Designing an antibody against a Sulfolobaceae DUF424 protein

Our starting design is an antibody Fv lying across the strands, helix surface and loops of a DUF424 domain-containing protein from Sulfolobaceae.

Target: MKVSLNIIRREGYVFVNICEPELIGKTFKEGEVNLVINKEFYEGQEVSLDYAFSLLDEANVVSIVGNKIIEEAVKRGFLKEEGVISIQGVKFAQIYNM

Starting design: VH: QVQLQESGPGLVKPSETLSLTCTVSGFSHELLIIHWVRQAPGKGLEWLGVINENGNTNYNTPFTSRLTISVDTSKNQFSLKLSSVTAADTAVYYCARERLIYLEHWGQGTLVTVSS VL: EIVLTQSPDFQSVTPKEKVTITCRASQSLRNRLHWYQQKPDQSPKLLIKHASTLHSGIPSRFSGSGSGTDFTLTINSLEAEDAATYYCQQSYNEPLTFGQGTKLEIK

Modelled complex:
């Protein structure tokens, strides 16, 4: 599958944002929690899922949006289910490597 | 296997424009960020600038008035133009592909000699 | 601009011996320091990324250490094919900068 990959670099910190492309620009709300899929953070180039996953341990912060991406990340052991947030049926998670 | 190959004329006259092309192949559904680096004979490595597939560039400060880096994504070709060259611009010119923040793959380099 | 100073500039070495090359940065880089090998008439080749991570396909006799401002490349048992110039490079900020290089020759 293909995913949107956006990389942000600031003073040696590397942010990797991975999103299912159809979700970019949408907002999902549930109670007090808003999941805003901001184009500035998530709109990037479409790459293969395997390529995107190859970058996860080299980034300081990884943000992942999308049910298919999250399910595969959990399956491969990059994420634990307890770290996954679901807002209106849309899954989101973050990985911190410091 | 990502592969990069530089091409262009080996000899350029002073005051003219040096023009090089980097052709990238051997990738599929991967991010392309291309850097240009040069090395004068017997000297160290000098970073010139970077471009992404969207055409966004950043140039090393001494070159901002003379350097243009561009991309033709339909051909996976990245071009470098350096205007008003002098003998000081004689160097081997490399293109290199960034993975995240390090230069993982390098072309073989092409020597450009600036001489009358 | 971040200045990288390597030491030594040149070293003549005997095969099988341990070689240490240092790189000092003008400001903290955290771990954004990488090492390249350049053999005569060849392009640079990535050896070590993120100060200490060995790049795929690089022999285990190469290692890197350090963080912040002081970094070291080590070759634990030098082989004849290791005769080359070695460069450190920082990716903390643009412009990207390289050390001046360390040339290793075999006695």
């Amino acid at each position: 599958m293909k995913v949107s990959l956006n990389i942000i670099r600031r003073e040696g910190y590397v942010f990797v944002n991975i999103c299912e492309p159809e979700l970019i620009g949408k907002t999902f709300k549930e109670g007090e929690v808003n999941l805003v899929i901001n184009k500035e953070f998530y709109e990037g180039q479409e790459v293969s899922l395997d390529y995107a996953f190859s970058l996860l341990d080299e980034a300081n912060v990884v943000s992942i949006v999308g049910n298919k991406i999250i399910e595969e990340a959990v399956k491969r052991g990059f994420l634990k289910e307890e770290g996954v947030i679901s807002i209106q049926g849309v899954k989101f998670a973050q990985i911190y490597n410091m | 296997q990502v592969q990069l190959q530089e091409s262009g004329p080996g000899l350029v006259k002073p005051s003219e424009t040096l023009s090089l092309t980097c052709t990238v192949s051997g990738f599929s559904h991967e991010l392309l960020i291309i850097h240009w680096v040069r090395q004068a004979p017997g000297k160290g490595l000098e970073w010139l600038g970077v471009i992404n597939e969207n055409g966004n560039t950043n140039y090393n400060t001494p070159f901002t008035s003379r350097l243009t880096i561009s991309v033709d994504t339909s051909k996976n070709q990245f071009s470098l133009k350096l205007s008003s060259v002098t003998a000081a611009d004689t160097a081997v010119y490399y293109c290199a592909r960034e993975r995240l923040i390090y230069l993982e793959h390098w072309g073989q380099g092409t020597l450009v000699t600036v001489s009358s | 601009e971040i200045v990288l100073t390597q030491s030594p500039d040149f070293q003549s070495v005997t095969p099988k011996e341990k070689v240490t090359i240092t790189c000092r940065a003008s400001q903290s880089l955290r771990n954004r320091l990488h090492w390249y090998q350049q053999k005569p008439d060849q392009s640079p080749k990535l050896l070590i990324k993120h100060a200490s991570t060995l790049h795929s396909g690089i022999p285990s006799r190469f290692s890197g250490s350090g963080s912040g401002t002081d970094f070291t490349l080590t070759i634990n048992s030098l082989e004849a094919e290791d005769a080359a110039t070695y460069y450190c490079q920082q990716s903390y900020n643009e412009p990207l900068t390289f050390g001046q290089g360390t040339k290793l020759e075999i006695k």

Binder residues carry H: or L: for the heavy or light chain, and target residues have no prefix. Numbering is sequential along each chain. Every structure and outcome here comes from computational prediction, not measurement.

In CDR-H1, H:His29 pairs its backbone with Ser48, and H:Leu31 rests against Ile7, Gln45 and Tyr51. CDR-H3 sets H:Leu100 against Ile7 and Leu55, with salt bridges from H:Glu98 to Arg9 and H:Arg99 to Glu58. The light chain holds the turn at Glu11 and Gly12.

H:His29 also hydrogen-bonds to Lys2, H:Leu31 meets Ile7, and L:Asn93 in CDR-L3 grazes Glu11. How do H:H29D, H:L31I and L:N93D change binding? They leave predicted binding about as is, so we keep the start. H:Asp29 forms a salt bridge with Lys2, H:Ile31 trades Ile7 for Leu5, and L:Asp93 finds no steady partner. Similar contacts seem to replace the old ones.

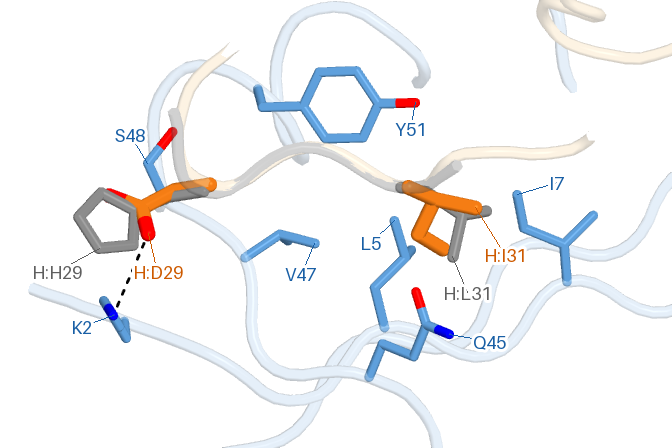
H:H29D and H:L31I near Lys2, Ser48 and Tyr51, with old side chains gray, new ones orange and target residues blue. The close-ups each come from a single predicted structure, whose polar contacts are dashed; the text follows the consensus of the predictions, so the two can differ.

H:Ile101 in CDR-H3 leans on Arg9 and Val14, and L:Tyr92 in CDR-L3 bonds to the Glu11 backbone. What are H:I101L and L:Y92L, with H:L31D, likely to do to binding? Likely diminish it. H:Leu101 keeps those neighbours, but L:Leu92 loses the bond. H:Asp31 gives up its packing for a salt bridge with Arg9, and the Ser48 backbone pairing breaks. Any of these losses could matter.

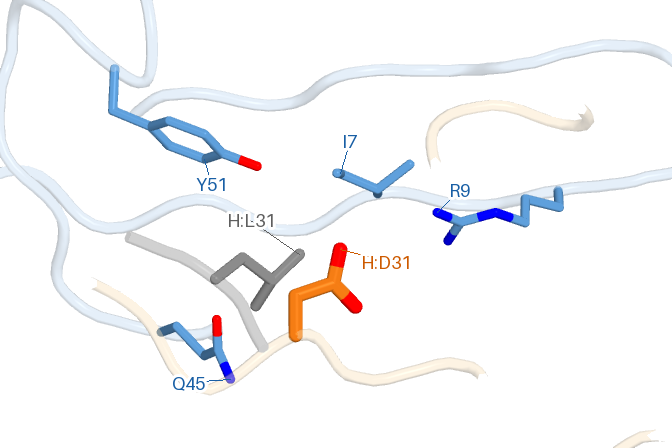
H:L31D among Ile7, Arg9, Gln45 and Tyr51.

H:Glu53 in CDR-H2, like H:Leu31, touches Gln45. Would H:L31P, H:E53G and L:N93S be a step backward? Yes, predicted binding worsens. Proline trades Ile7 for Val47, glycine hardly reaches Gln45, serine makes no lasting contact, and the Ser48 pairing goes.

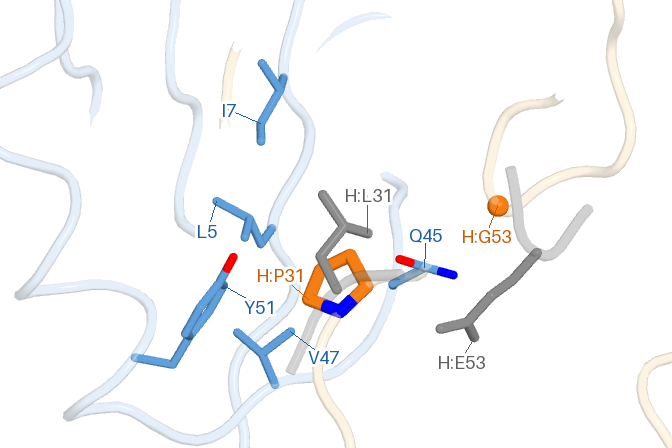
H:L31P and H:E53G near Ile7, Gln45 and Tyr51.

How does H:L31P alone, replacing the leucine beside Ile7, change binding? It erodes predicted binding. Ile7 is released, and H:His29 leaves Ser48. Proline restricts the backbone and lacks an amide hydrogen, so it probably reshapes the loop.

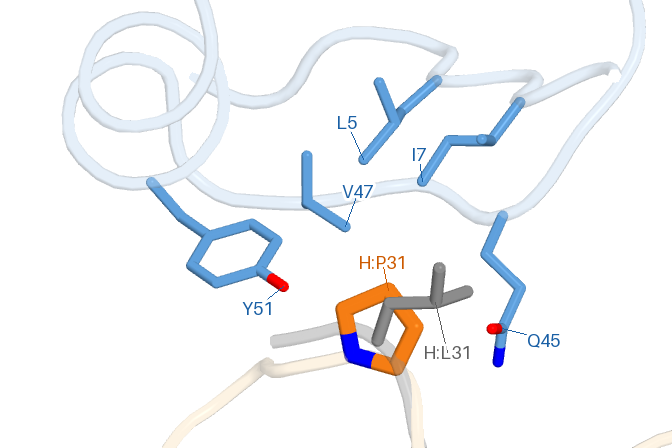
H:L31P beside Ile7, Val47 and Tyr51.

H:His29 lies against Lys2, Val47 and Ser48. What is H:H29G with H:L31P likely to do? Likely weaken binding. The glycine backbone bonds to Gln45 instead of Ser48, and proline still misses Ile7. Extra flexibility apparently fails to compensate.

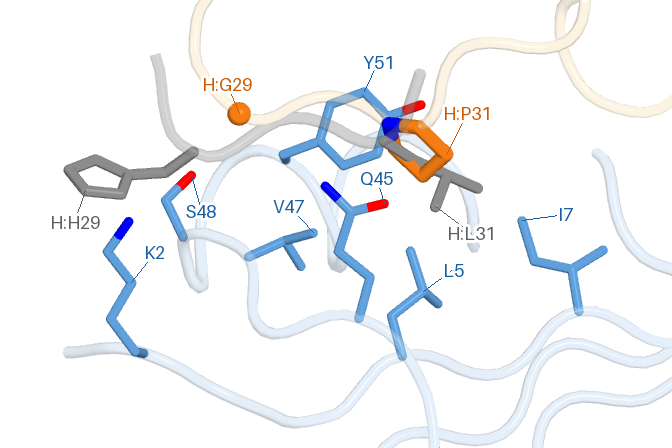
H:H29G and H:L31P near Gln45, Ser48 and Tyr51.

L:Arg30 in CDR-L1 bonds to the Gly12 backbone and touches Tyr13. Would L:R30N with H:H29D and H:L31I set us back? No, the prediction is more like standing still, and we keep the start. Asparagine only brushes Tyr13, but aspartate bridges to Lys2 and isoleucine preserves leucine's contacts. The long arginine may be dispensable.

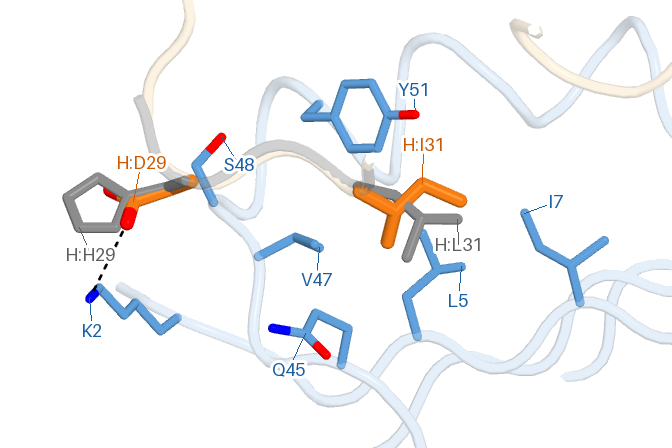
H:H29D and H:L31I near Lys2, Ile7 and Ser48.

How does H:E53G alone, removing the glutamate against Gln45, change binding? It boosts predicted binding, and we carry it forward as the best design so far. Glycine scarcely touches Gln45, but the H:Leu32 backbone now hydrogen-bonds to it. Removing the side chain may let CDR-H1 settle.

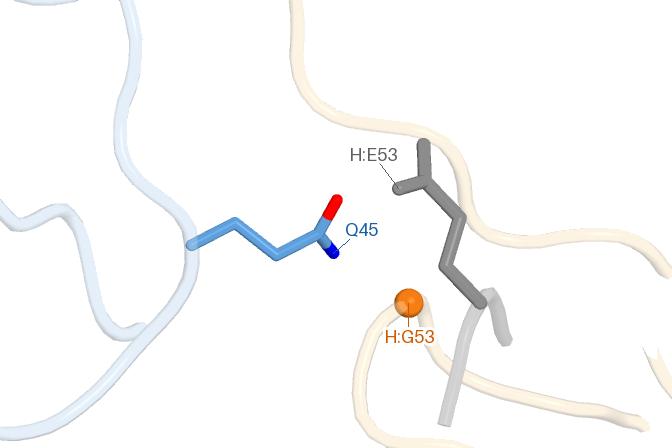
H:E53G beside Gln45.

On this new base, H:His29 still pairs with Ser48, H:Leu31 also reaches Leu5, and H:Ile101 covers Arg9 and Val14. What are H:H29G, H:L31P and H:I101G likely to do? Likely diminish binding greatly. Both glycines make only glancing contact and proline loses Ile7, suggesting that two loops loosen together.

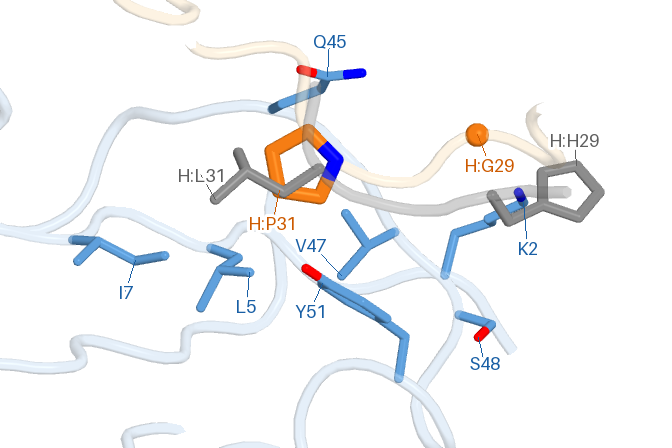
H:H29G and H:L31P near Leu5, Ile7 and Ser48.

H:Glu30 rests on Tyr51, H:Glu98 now only grazes Arg9, and L:Arg30 bonds to the Glu11 and Gly12 backbones. Would H:E30F, H:E98Y and L:R30I be a step backward? Yes, predicted binding worsens sharply. The antibody shifts, taking L:Ile30 to Met98 and breaking the Ser48 pairing. Neither aromatic ring finds a firm seat, perhaps because the original pose cannot accommodate them.

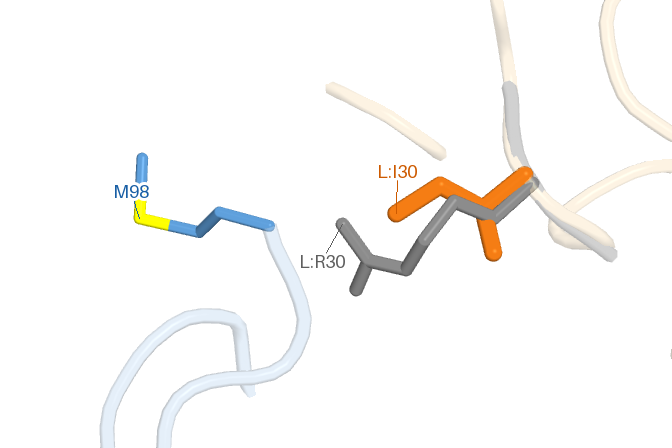
L:R30I near Met98, with the old binder laid onto the new pose.

How do H:H29G and H:L31P, at the Ser48 and Ile7 contacts, change binding now that H:Gly53 is present? They severely erode predicted binding. The backbone pairing disappears, and proline holds only Val47 and Tyr51. Disturbing CDR-H1 thus appears sufficient for a large loss.

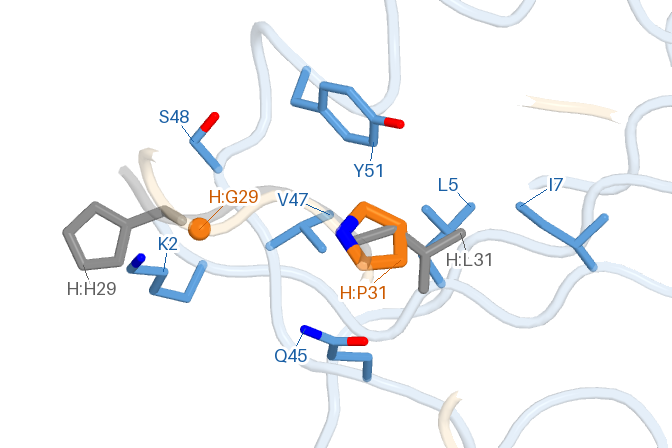
H:H29G and H:L31P near Val47, Ser48 and Tyr51.

What is that same pair likely to do alongside L:R30L, which replaces the arginine holding the Gly12 turn? Likely reduce binding a great deal. L:Leu30 keeps Tyr13, but the backbone bonds to Ser48 and Gln45 go, as does the salt bridge from L:Lys49 to Glu58. CDR-H1 again looks displaced.

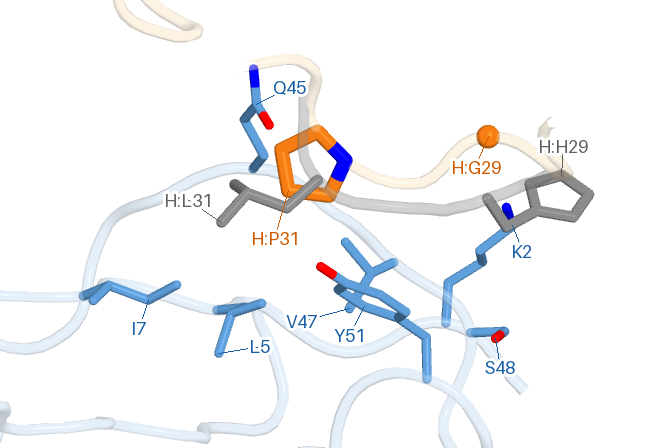
H:H29G and H:L31P near Ile7, Gln45 and Ser48.

L:Arg32 joins L:Arg30 in bonding to Gly12 and also bonds to Asn60, while H:Asn54 skims Gly44 and its neighbours. Would H:N54T, L:R30V and L:R32I lose ground? Yes, predicted binding worsens. Threonine stays peripheral, valine loses steady contact, and isoleucine merely rests on Gly12. This patch may need a hydrogen-bond donor from CDR-L1.

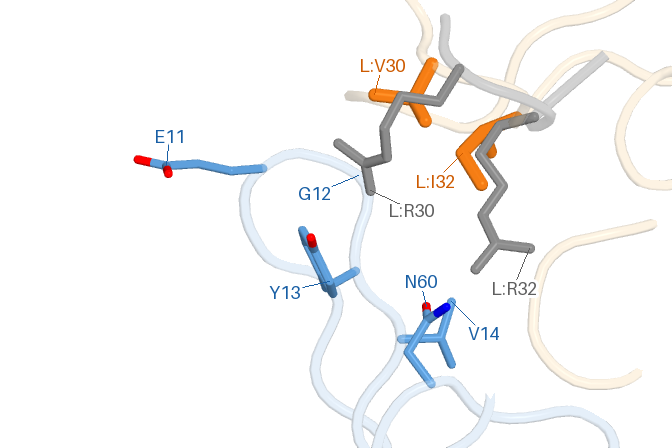
L:R30V and L:R32I near Gly12, Tyr13 and Asn60.

H:Leu100 nestles against Ile7, Leu55 and Glu58, H:Gly53 lies near Gln45, and L:Tyr92 holds Glu11. How do H:G53Q, H:L100R and L:Y92E change binding? They greatly erode it in the prediction, which offers no reliable pose from which to read contacts. Arginine in a hydrophobic patch and glutamate beside Glu11 are both plausible causes.

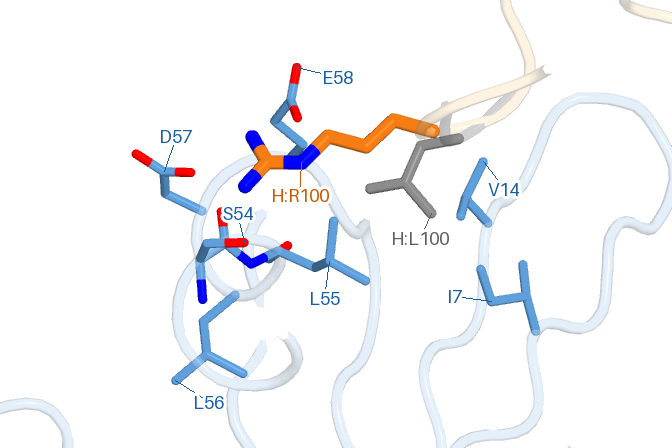
H:L100R near Ile7, Leu55 and Glu58, with the variant laid onto the earlier design's pose.

H:Asn52 grazes Gln45, H:His29 pairs with Ser48, and L:Arg30 holds the turn. What are H:H29G, H:N52D and L:R30L likely to do? Likely enhance binding, so all three join the best design so far. Glycine keeps the Ser48 pairing and adds another bond there, leucine covers Gly12 and Tyr13, and aspartate stays marginal. We cannot separate their contributions, but H:Gly29 seems to fit when H:Leu31 remains.

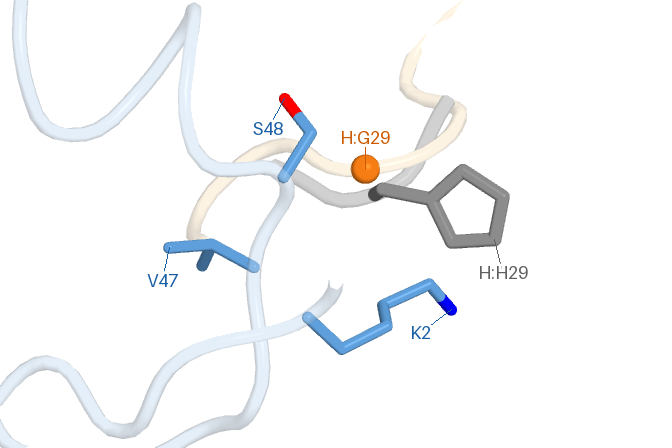
H:H29G beside Lys2, Val47 and Ser48.

H:Ile101 still touches Arg9 and Val14, and L:Arg32 bonds to Gly12 and Asn60. Would H:I101G with L:R32K be a step backward? No, a predicted step forward, and we keep both mutations. Glycine hardly meets Arg9, and lysine retains only Asn60. However, H:Leu100 regains Leu55, lost in the previous design, while H:Tyr102 and L:His50 close on Glu58. Less bulk may let the antibody settle toward the helix.

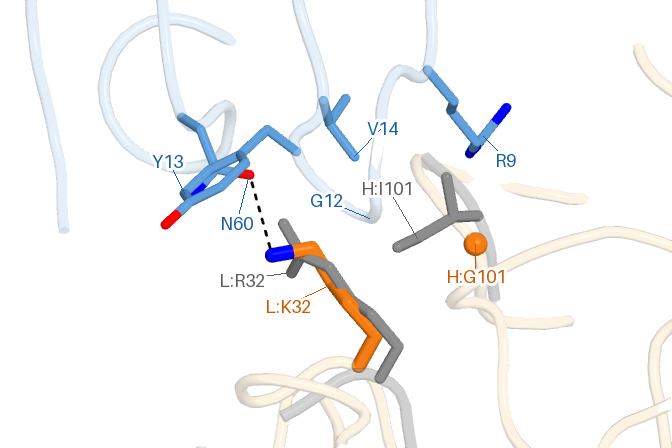
H:I101G and L:R32K near Arg9, Val14 and Asn60.

H:Leu31 sits among Leu5, Ile7, Gln45 and Tyr51. How does H:L31P change binding in this setting? It sharply erodes predicted binding, so leucine stays. Proline contacts just Val47 and Tyr51, H:Leu32 loses its Gln45 bond, and H:Gly29 loses its added Ser48 bond. The disturbance probably spreads along the loop.

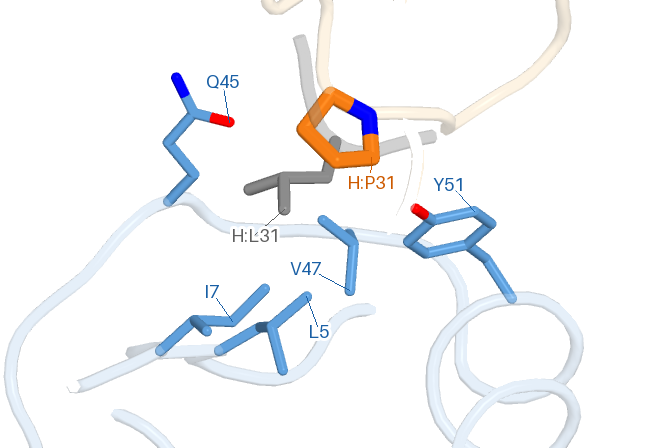
H:L31P among Leu5, Ile7, Gln45 and Tyr51.

The best design overall carries H:H29G, H:N52D, H:E53G, H:I101G, L:R30L and L:R32K. It is predicted to bind far better than the start, with a confidently modelled interface.

Final design: VH: QVQLQESGPGLVKPSETLSLTCTVSGFSGELLIIHWVRQAPGKGLEWLGVIDGNGNTNYNTPFTSRLTISVDTSKNQFSLKLSSVTAADTAVYYCARERLGYLEHWGQGTLVTVSS VL: EIVLTQSPDFQSVTPKEKVTITCRASQSLLNKLHWYQQKPDQSPKLLIKHASTLHSGIPSRFSGSGSGTDFTLTINSLEAEDAATYYCQQSYNEPLTFGQGTKLEIK

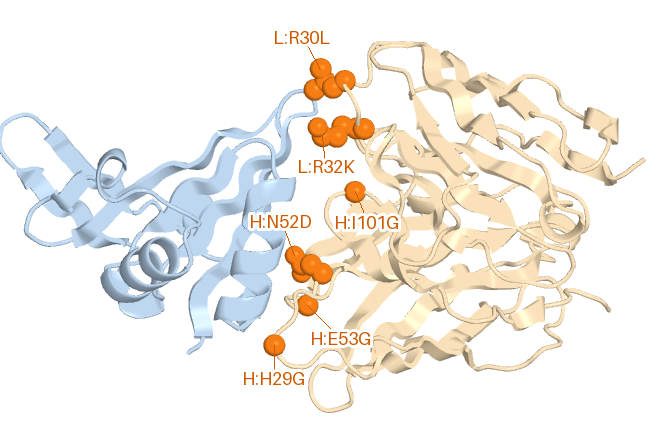
The final complex, with the target pale blue, the binder pale orange and side chains that differ from the start as orange spheres.

So what does this target want? The predictions favor aliphatic side chains at H:Leu31 and H:Leu100 against Leu5, Ile7, Tyr51 and Leu55, and a CDR-H1 backbone able to bond with Ser48 and Gln45. Around these, the favored design keeps polar partners: H:Arg97 for Tyr51, H:Glu98 for Arg9, H:Arg99 and H:Tyr102 for Glu58, L:Lys32 for Asn60, and L:Tyr92 for the Glu11 backbone. Minimal bulk is favored at H:Gly53, while H:Gly29 and H:Gly101 have support only in combination with other mutations.

Above all, the predictions advise against proline in place of H:Leu31. Less certainly, since these mutations came in groups, they discourage charge at either central leucine, aromatic replacements for H:Glu30 and H:Glu98, and making both CDR-L1 contacts hydrophobic.